# Reading a nanobody interface with a DUF4326 protein

The target, a DUF4326 domain-containing protein from Actinomycetes (possibly one domain of it): MTGEARTPRRVRVTWRHKGGRQPSGVVYVGRPTRWGNPYPVQTYGLNEALRRFREHLRARPDLVADAREVLTGYDLACYCPEGQPCHADEWLTLLNTSQVG

The starting nanobody: QVQLVESGGGPVEAGGSLRLSCAASGRPFNKYDFAWFRQAPGKEREFLSVLSPSGRTISIADSVKGRFTMSRDPAKITVYLQMNGLKPEDTAVYYCAASPTWITQFPDDEIMYADWGQGTQVTVSS

The predicted pose of the binder on its target:
């Protein structure tokens, strides 16, 4: 590998259409994947859904450990509009921060 | 990230067999689902099959069931697609794809896969 680290980013899912090809290096982290927020924004509202998601991650150190092993280095994709906070931001914060944080 | 390189494509007679290889590089190979897709000229990309990290077939498309089988060799860090009873309709570019998600639903949705190879051409002549 080159040794230069890119900071993984959140991306909006926009690539699936006729003749379109999903880009490599991006992991979809929305439902129903294991990385998704089990608390839908439609049901809880944005702030409460994210608060519950943070609690979900704190309650699941096994899930976070798996994510550190397999998601590190990928951009993370979700359907959330650009500029709107979402669970992918929570993942990026965890994955881009060392254990010391 | 996992880099994927497909090989083993080429011309084959109808009724024949072919084995495609997908060489993976990067880690952790044993934590990924691997899938094969194909795309015929002018058609949408079609899901074929997906294999769990343990080597179990999670799902297989009805169009190839009984004819195509996936396997993996952790020692060679390689995934295979064995294709038997090939038909002209199987002519396509075949793509290997990988996911760290441990797919349980919607295996045919391309969004589930994080890494894709460049593809290998299979051409089945009548």
């Amino acid at each position: 590998m080159t040794g230069e680290a890119r900071t993984p980013r959140r991306v909006r899912v926009t690539w699936r259409h006729k003749g379109g090809r999903q880009p490599s290096g991006v992991v979809y982290v929305g439902r129903p994947t294991r990385w998704g927020n089990p608390y839908p924004v439609q049901t809880y509202g944005l702030n409460e859904a994210l608060r519950r998601f943070r609690e979900h991650l704190r309650a699941r150190p096994d899930l976070v450990a798996d994510a550190r092993e397999v998601l590190t280095g990928y951009d993370l994709a979700c359907y959330c509009p650009e500029g709107q906070p979402c669970h992918a931001d929570e993942w990026l914060t965890l994955l881009n921060t060392s254990q010391v944080g | 990230q996992v880099q994927l390189v497909e090989s083993g494509g080429g011309p084959v007679e109808a009724g024949g067999s072919l084995r495609l290889s997908c060489a993976a590089s990067g880690r952790p190979f044993n934590k990924y689902d691997f899938a094969w897709f194909r795309q015929a000229p002018g058609k949408e990309r079609e899901f074929l099959s997906v294999l769990s990290p343990s080597g179990r077939t999670i799902s297989i498309a009805d169009s190839v069931k009984g004819r195509f089988t996936m396997s993996r060799d952790p020692a060679k860090i390689t995934v295979y697609l064995q294709m038997n009873g090939l038909k002209p309709e199987d002519t396509a570019v075949y793509y290997c794809a990988a996911s760290p998600t441990w797919i349980t639903q919607f295996p045919d949705d391309e969004i589930m896969y994080a890494d894709w190879g460049q593809g290998t051409q299979v051409t089945v002549s009548s």

The target's site includes helical residues W15, R16, D66 and E69 to L71, strand residues V26 to Y28, and loop residues such as V13, P32 to W35, T72, Y74 and Y79. The binder meets it mainly through CDR1 and CDR3. Numbering is sequential along each chain, with no antibody scheme applied.

All structures and effects on binding here are computed judgments of a modelled interface, and none is measured. Each mutant is made from and compared with the template, the best design so far.

## K to L at position 31 and Y to L at position 32

Problem: In the binder's CDR1, K31 packs against target E69 and V70 and forms a salt bridge with E69, while Y32 hydrogen-bonds to target Y74. What happens when both become leucine?

Solution: The modelled interface improves, and this mutant becomes the template. L31 keeps the packing without the salt bridge, and L32 only grazes target V70. Binder R27 now lies against target V70 and Y74, and several hydrogen bonds shift elsewhere. CDR1 may settle better on this partly nonpolar patch, but neither substitution can be credited alone.

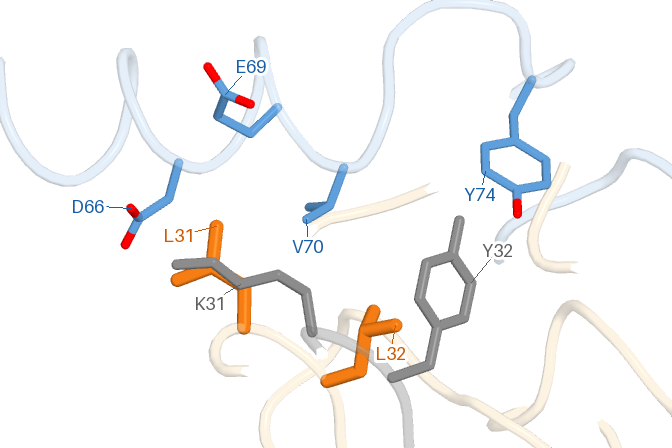
K to L at position 31 and Y to L at position 32 near target D66, E69, V70 and Y74, with old side chains gray, new ones orange and target residues blue. These views use one predicted model apiece and draw its polar contacts as dashes; the text goes by what most predictions agree on, which may be fewer bonds.

## D to Q at position 109

Problem: In the template, D109 of CDR3 forms a salt bridge with target R16. Can neutral glutamine take its place?

Solution: Predicted affinity falls sharply, and the template stands. The binder has no reliable modelled placement, so new contacts cannot be read. Losing the charge pair is a likely cause, though glutamine is also longer.

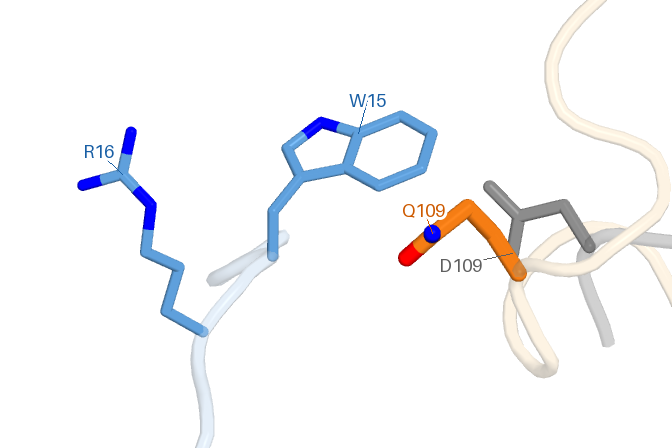
D to Q at position 109, with target W15 and R16.

## I to L at position 111

Problem: Binder I111, in CDR3, rests against target V13, R16 and Y28. How does its isomer leucine fare?

Solution: The mutant ranks lower, so isoleucine stays. L111 keeps those partners and adds target W15 and Y79, while binder M112 shifts from target P32 to Y28. Touching more residues need not mean fitting better, and isoleucine's branching near the backbone may suit this spot.

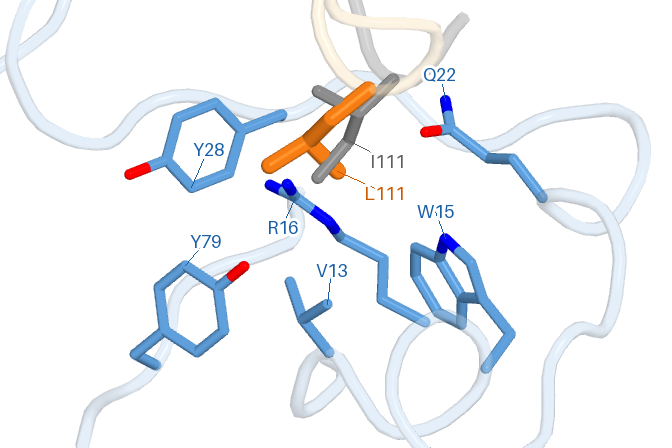
I to L at position 111, among target V13, W15, R16, Q22, Y28 and Y79.

## Q to E at position 105

Problem: Binder Q105, in CDR3, packs against target P32. What does a negative charge of similar shape do here?

Solution: It comes out ahead in the prediction, and E105 joins the template. The glutamate still lies on target P32, and binder A114 loses its contact with target Y74. No new salt bridge appears, so the contacts leave the gain unexplained.

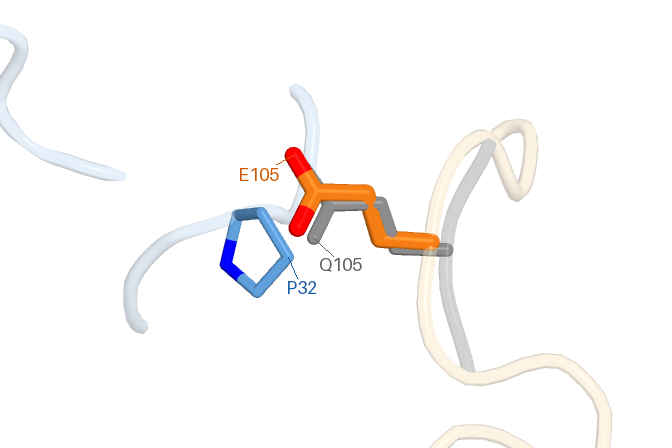
Q to E at position 105, beside target P32.

## T to L at position 101 and W to H at position 102

Problem: In CDR3, T101 touches target T33 and shares a backbone hydrogen bond with target R34, against which binder W102 packs. What follows from substituting both?

Solution: The modelled interface deteriorates greatly, and neither substitution is kept. L101 touches target T33 and W35 but lacks the backbone bond. H102 both packs against target R34 and hydrogen-bonds to it. The lost backbone pairing or the smaller ring against arginine could be responsible.

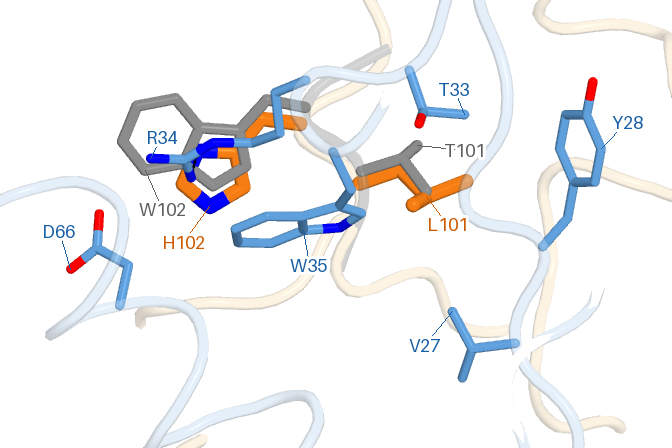
T to L at position 101 and W to H at position 102, with target V27, Y28, T33, R34, W35 and D66.

## L to P at position 31 and L to S at position 32

Problem: Binder L31 packs against target E69 and V70, and L32 just brushes V70. How do proline and serine compare?

Solution: This is a far poorer predicted binder, and both leucines remain. No dependable bound arrangement emerges. Proline may distort CDR1 and serine removes nonpolar bulk, but their effects cannot be separated.

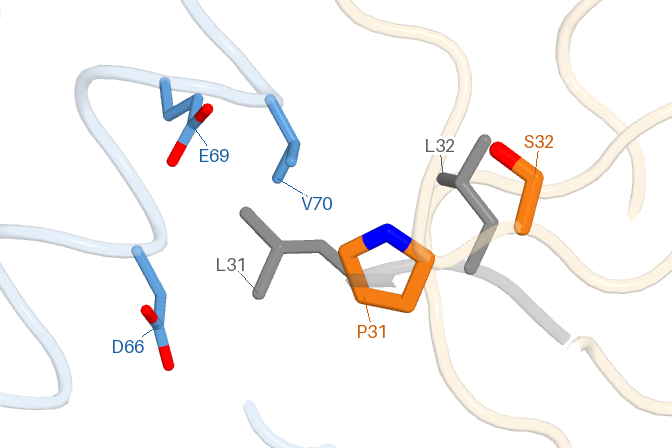
L to P at position 31 and L to S at position 32, near target D66, E69 and V70.

## D to E at position 109

Problem: Binder D109 pairs with target R16. Does glutamate, with the same charge and an extra methylene, serve as well?

Solution: The mutant ranks far lower, and D109 is retained. E109 holds no consistent contact with the target, and gains elsewhere, such as binder I111 reaching target W15, do not compensate. Together with the glutamine result, this suggests that the salt bridge needs aspartate's short reach as well as its charge.

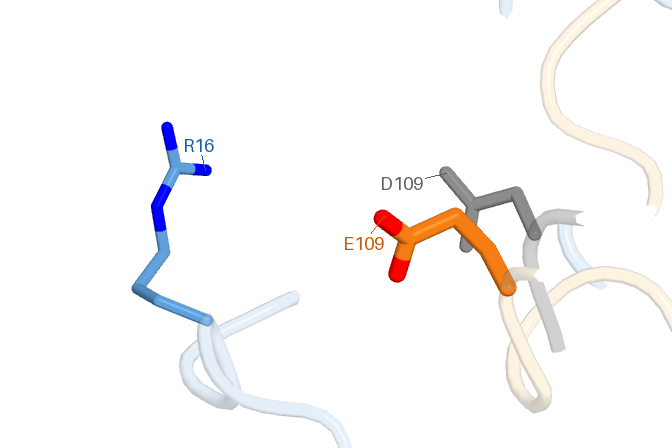
D to E at position 109, with target R16.

## R to W at position 27

Problem: Binder R27, in CDR1, hydrogen-bonds to the backbone of target E69 and T72 and packs against V70 and Y74. What does tryptophan do there?

Solution: Predicted affinity drops steeply, leaving the template unchanged. W27 makes only glancing contact with target E69 and V70. A rigid ring probably cannot reproduce the way arginine's flexible chain delivers hydrogen-bond donors to backbone carbonyls.

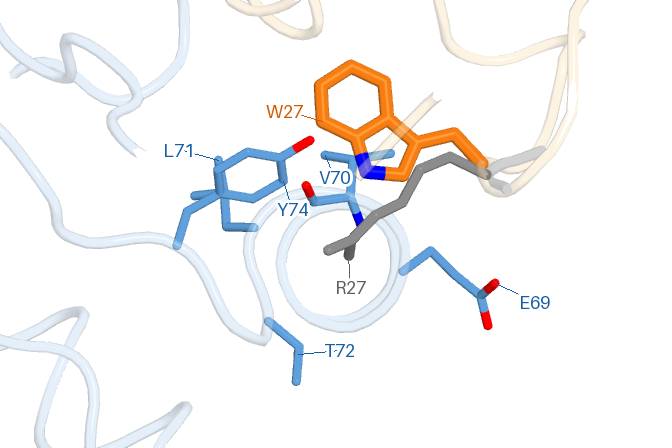
R to W at position 27, with target E69, V70, L71, T72 and Y74.

## R to E at position 27

Problem: Binder R27 bonds to the target backbone at E69 and T72. What if its charge is reversed?

Solution: The mutant comes out far behind in the prediction and is set aside. E27 scarcely reaches target E69 and V70, and binder V2 loses a backbone hydrogen bond to target Y74. Glutamate cannot donate to carbonyls, and target E69 may also repel it.

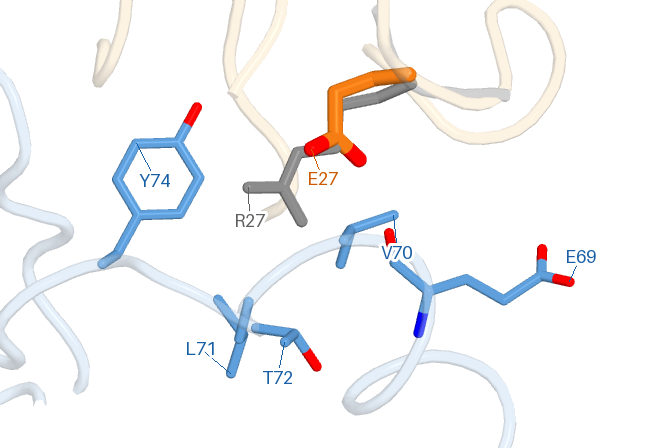
R to E at position 27, with target E69, V70, L71, T72 and Y74.

## I to F at position 111

Problem: In the current template, binder I111 contacts target V13, Y28 and Y79. How does an aromatic ring fit among them?

Solution: Phenylalanine gives a poorer predicted binder, so I111 stays. F111 keeps target V13 and Y28 and gains packing and a backbone hydrogen bond with Q22, but loses Y79. As with leucine, binder M112 leaves target P32, suggesting that a different shape at 111 disturbs its neighbour.

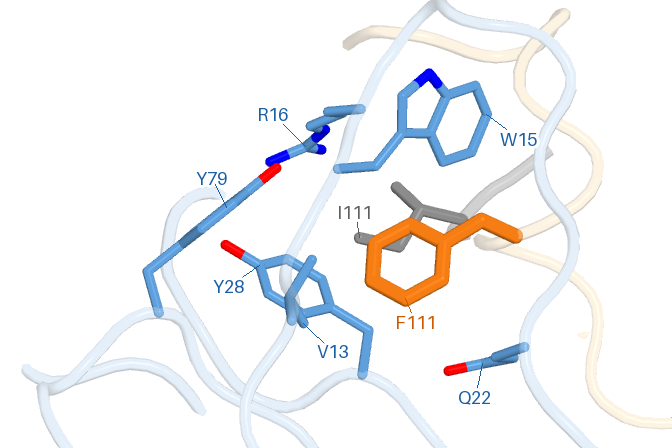
I to F at position 111, among target V13, W15, R16, Q22, Y28 and Y79.

## L to D at position 31 and T to I at position 101

Problem: Binder L31 lies on target E69 and V70, while T101 touches target T33 and pairs with the backbone of R34. What results from aspartate and isoleucine at these positions?

Solution: The modelled interface deteriorates badly, and the template is kept. The prediction settles on no trustworthy complex. Aspartate may be repelled by target E69, and isoleucine removes threonine's hydroxyl, so either could contribute.

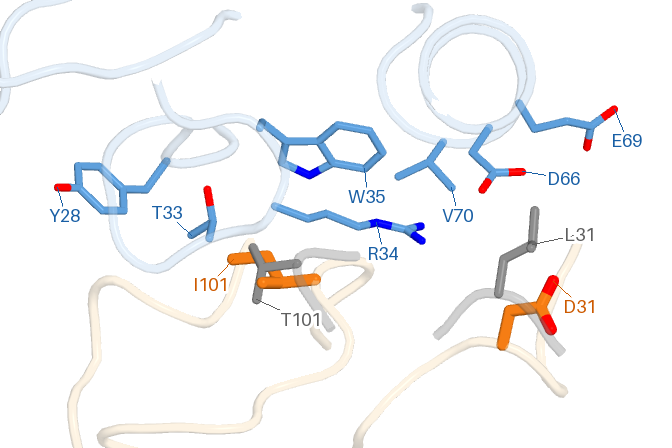
L to D at position 31 and T to I at position 101, with target Y28, T33, R34, W35, D66, E69 and V70.

## L to E at position 31

Problem: Binder L31 packs against target E69 and V70. What does glutamate do as the only substitution?

Solution: Predicted affinity falls a long way, so leucine remains. The binder's placement is too uncertain to give contacts. An acid alone is enough to do harm here, plausibly because it faces target E69, with D66 nearby, and covers V70 poorly.

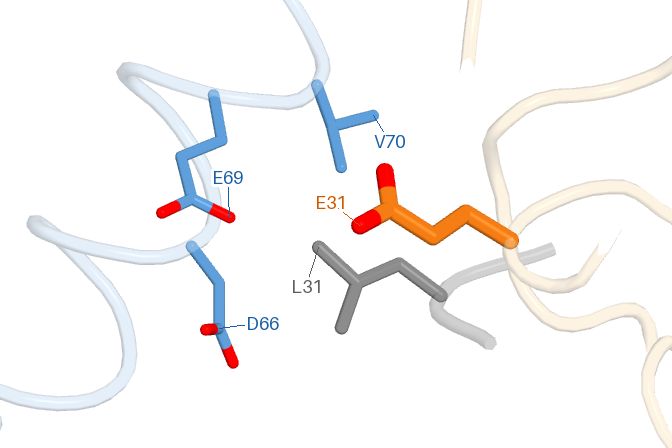
L to E at position 31, near target D66, E69 and V70.

## R to Y at position 27

Problem: Binder R27 combines hydrogen bonds to the target backbone with packing on V70 and Y74. Can tyrosine, with a ring and a hydroxyl, do both jobs?

Solution: This mutant ranks much lower and is not carried forward. Y27 finds no stable partner, binder V2 loses its bond to target Y74, and binder P28 leaves target E69. All three replacements lose arginine's hydrogen bonds, which suggests that these help anchor CDR1.

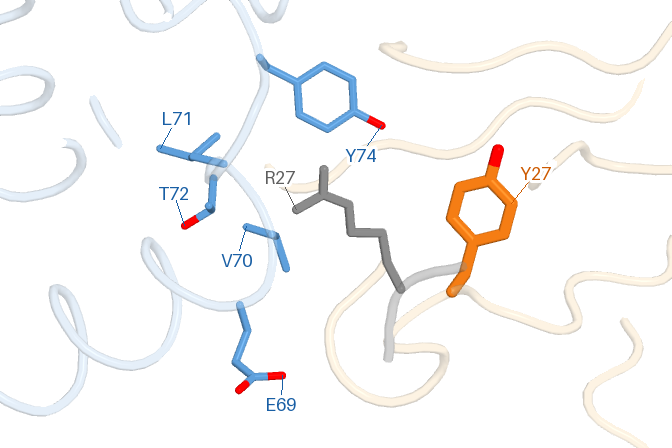
R to Y at position 27, with target E69, V70, L71, T72 and Y74.

## M to F at position 112

Problem: Binder M112, in CDR3, packs against target P32. What happens with phenylalanine?

Solution: Predicted affinity rises, and F112 enters the template. The ring contacts target Y28, P32 and T33, although binder F106 gives up its contact with P32. A broad, flat side chain probably covers this patch better than flexible methionine.

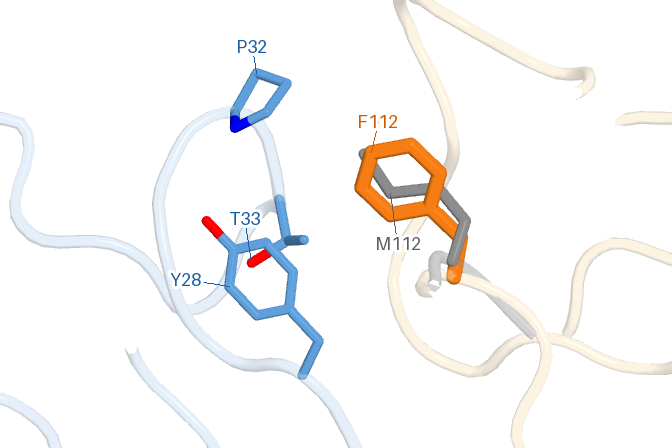
M to F at position 112, with target Y28, P32 and T33.

## P to I at position 100

Problem: Binder P100, in CDR3, packs against target V27 and V70, and its backbone hydrogen-bonds to target W35. How does isoleucine compare?

Solution: The mutant comes out well behind in the prediction, a large loss, and proline stays. I100 keeps all these contacts and adds target L71 and Y74, so the contacts do not account for the result. Proline's restraint of the loop backbone may matter more than extra packing.

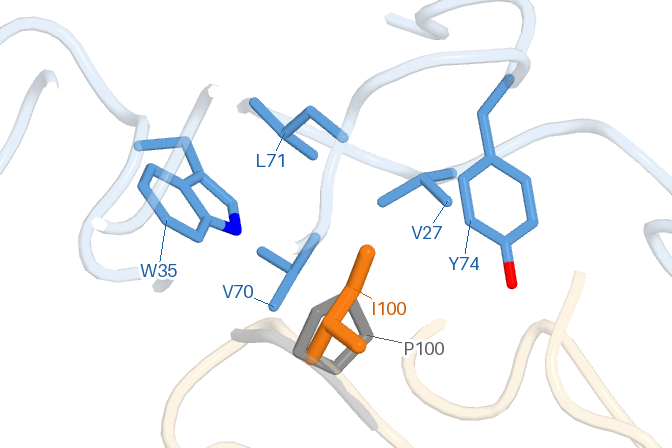
P to I at position 100, among target V27, W35, V70, L71 and Y74.

## L to I at position 31 and D to L at position 115

Problem: Binder L31 touches target E69 and V70, and D115 of CDR3 packs against and hydrogen-bonds to target Y74. What is the effect of isoleucine and leucine there?

Solution: The result is a much poorer predicted binder, and the template holds. I31 retains only target V70, while L115 loses the hydrogen bond and hardly meets Y74. Either loss could explain the outcome.

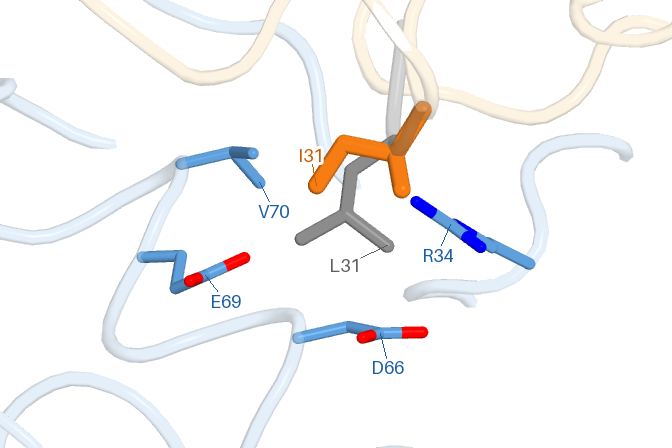
L to I at position 31, with target R34, D66, E69 and V70.

## The best design

The best design carries K to L at position 31, Y to L at position 32, Q to E at position 105 and M to F at position 112. It ranks far higher than the starting nanobody, and its interface is predicted with confidence.

Its sequence: QVQLVESGGGPVEAGGSLRLSCAASGRPFNLLDFAWFRQAPGKEREFLSVLSPSGRTISIADSVKGRFTMSRDPAKITVYLQMNGLKPEDTAVYYCAASPTWITEFPDDEIFYADWGQGTQVTVSS

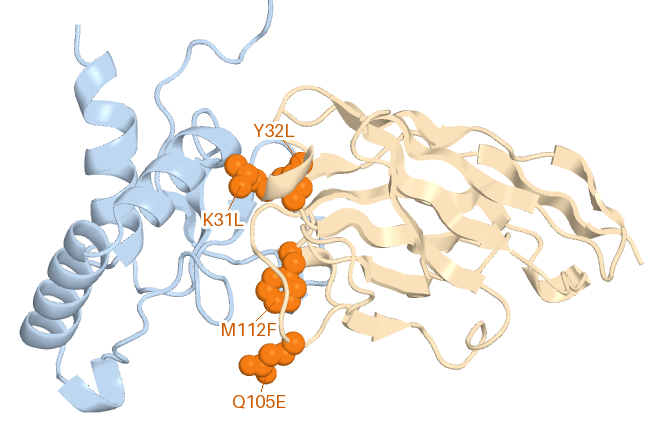
The final complex, with the target pale blue, the binder pale orange and side chains that differ from the start as orange spheres.

## What this target wants from a binder

In CDR1, the predictions favor arginine at position 27, bonding to the target backbone at E69 and T72 and lying against V70 and Y74. They also favor leucines at 31 and 32, supported as a pair, with L31 covering target E69 and V70.

In CDR3, they favor proline at 100 against target V27 and V70, aspartate at 109 paired with target R16, isoleucine at 111 among target V13, Y28 and Y79, and phenylalanine at 112 across target Y28, P32 and T33. Glutamate is preferred to glutamine at 105 for reasons that remain unclear. Binder T101 and W102 at target R34, and D115 at target Y74, appear worth keeping, though they are only substituted in double mutants.

The predictions disfavor acids at binder positions 27 and 31, aromatic rings at 27, longer side chains at 109, and leucine or phenylalanine at 111. They also caution against choosing a side chain just because it touches more of the target, since added contacts at 100 and 111 accompany lower predicted affinity.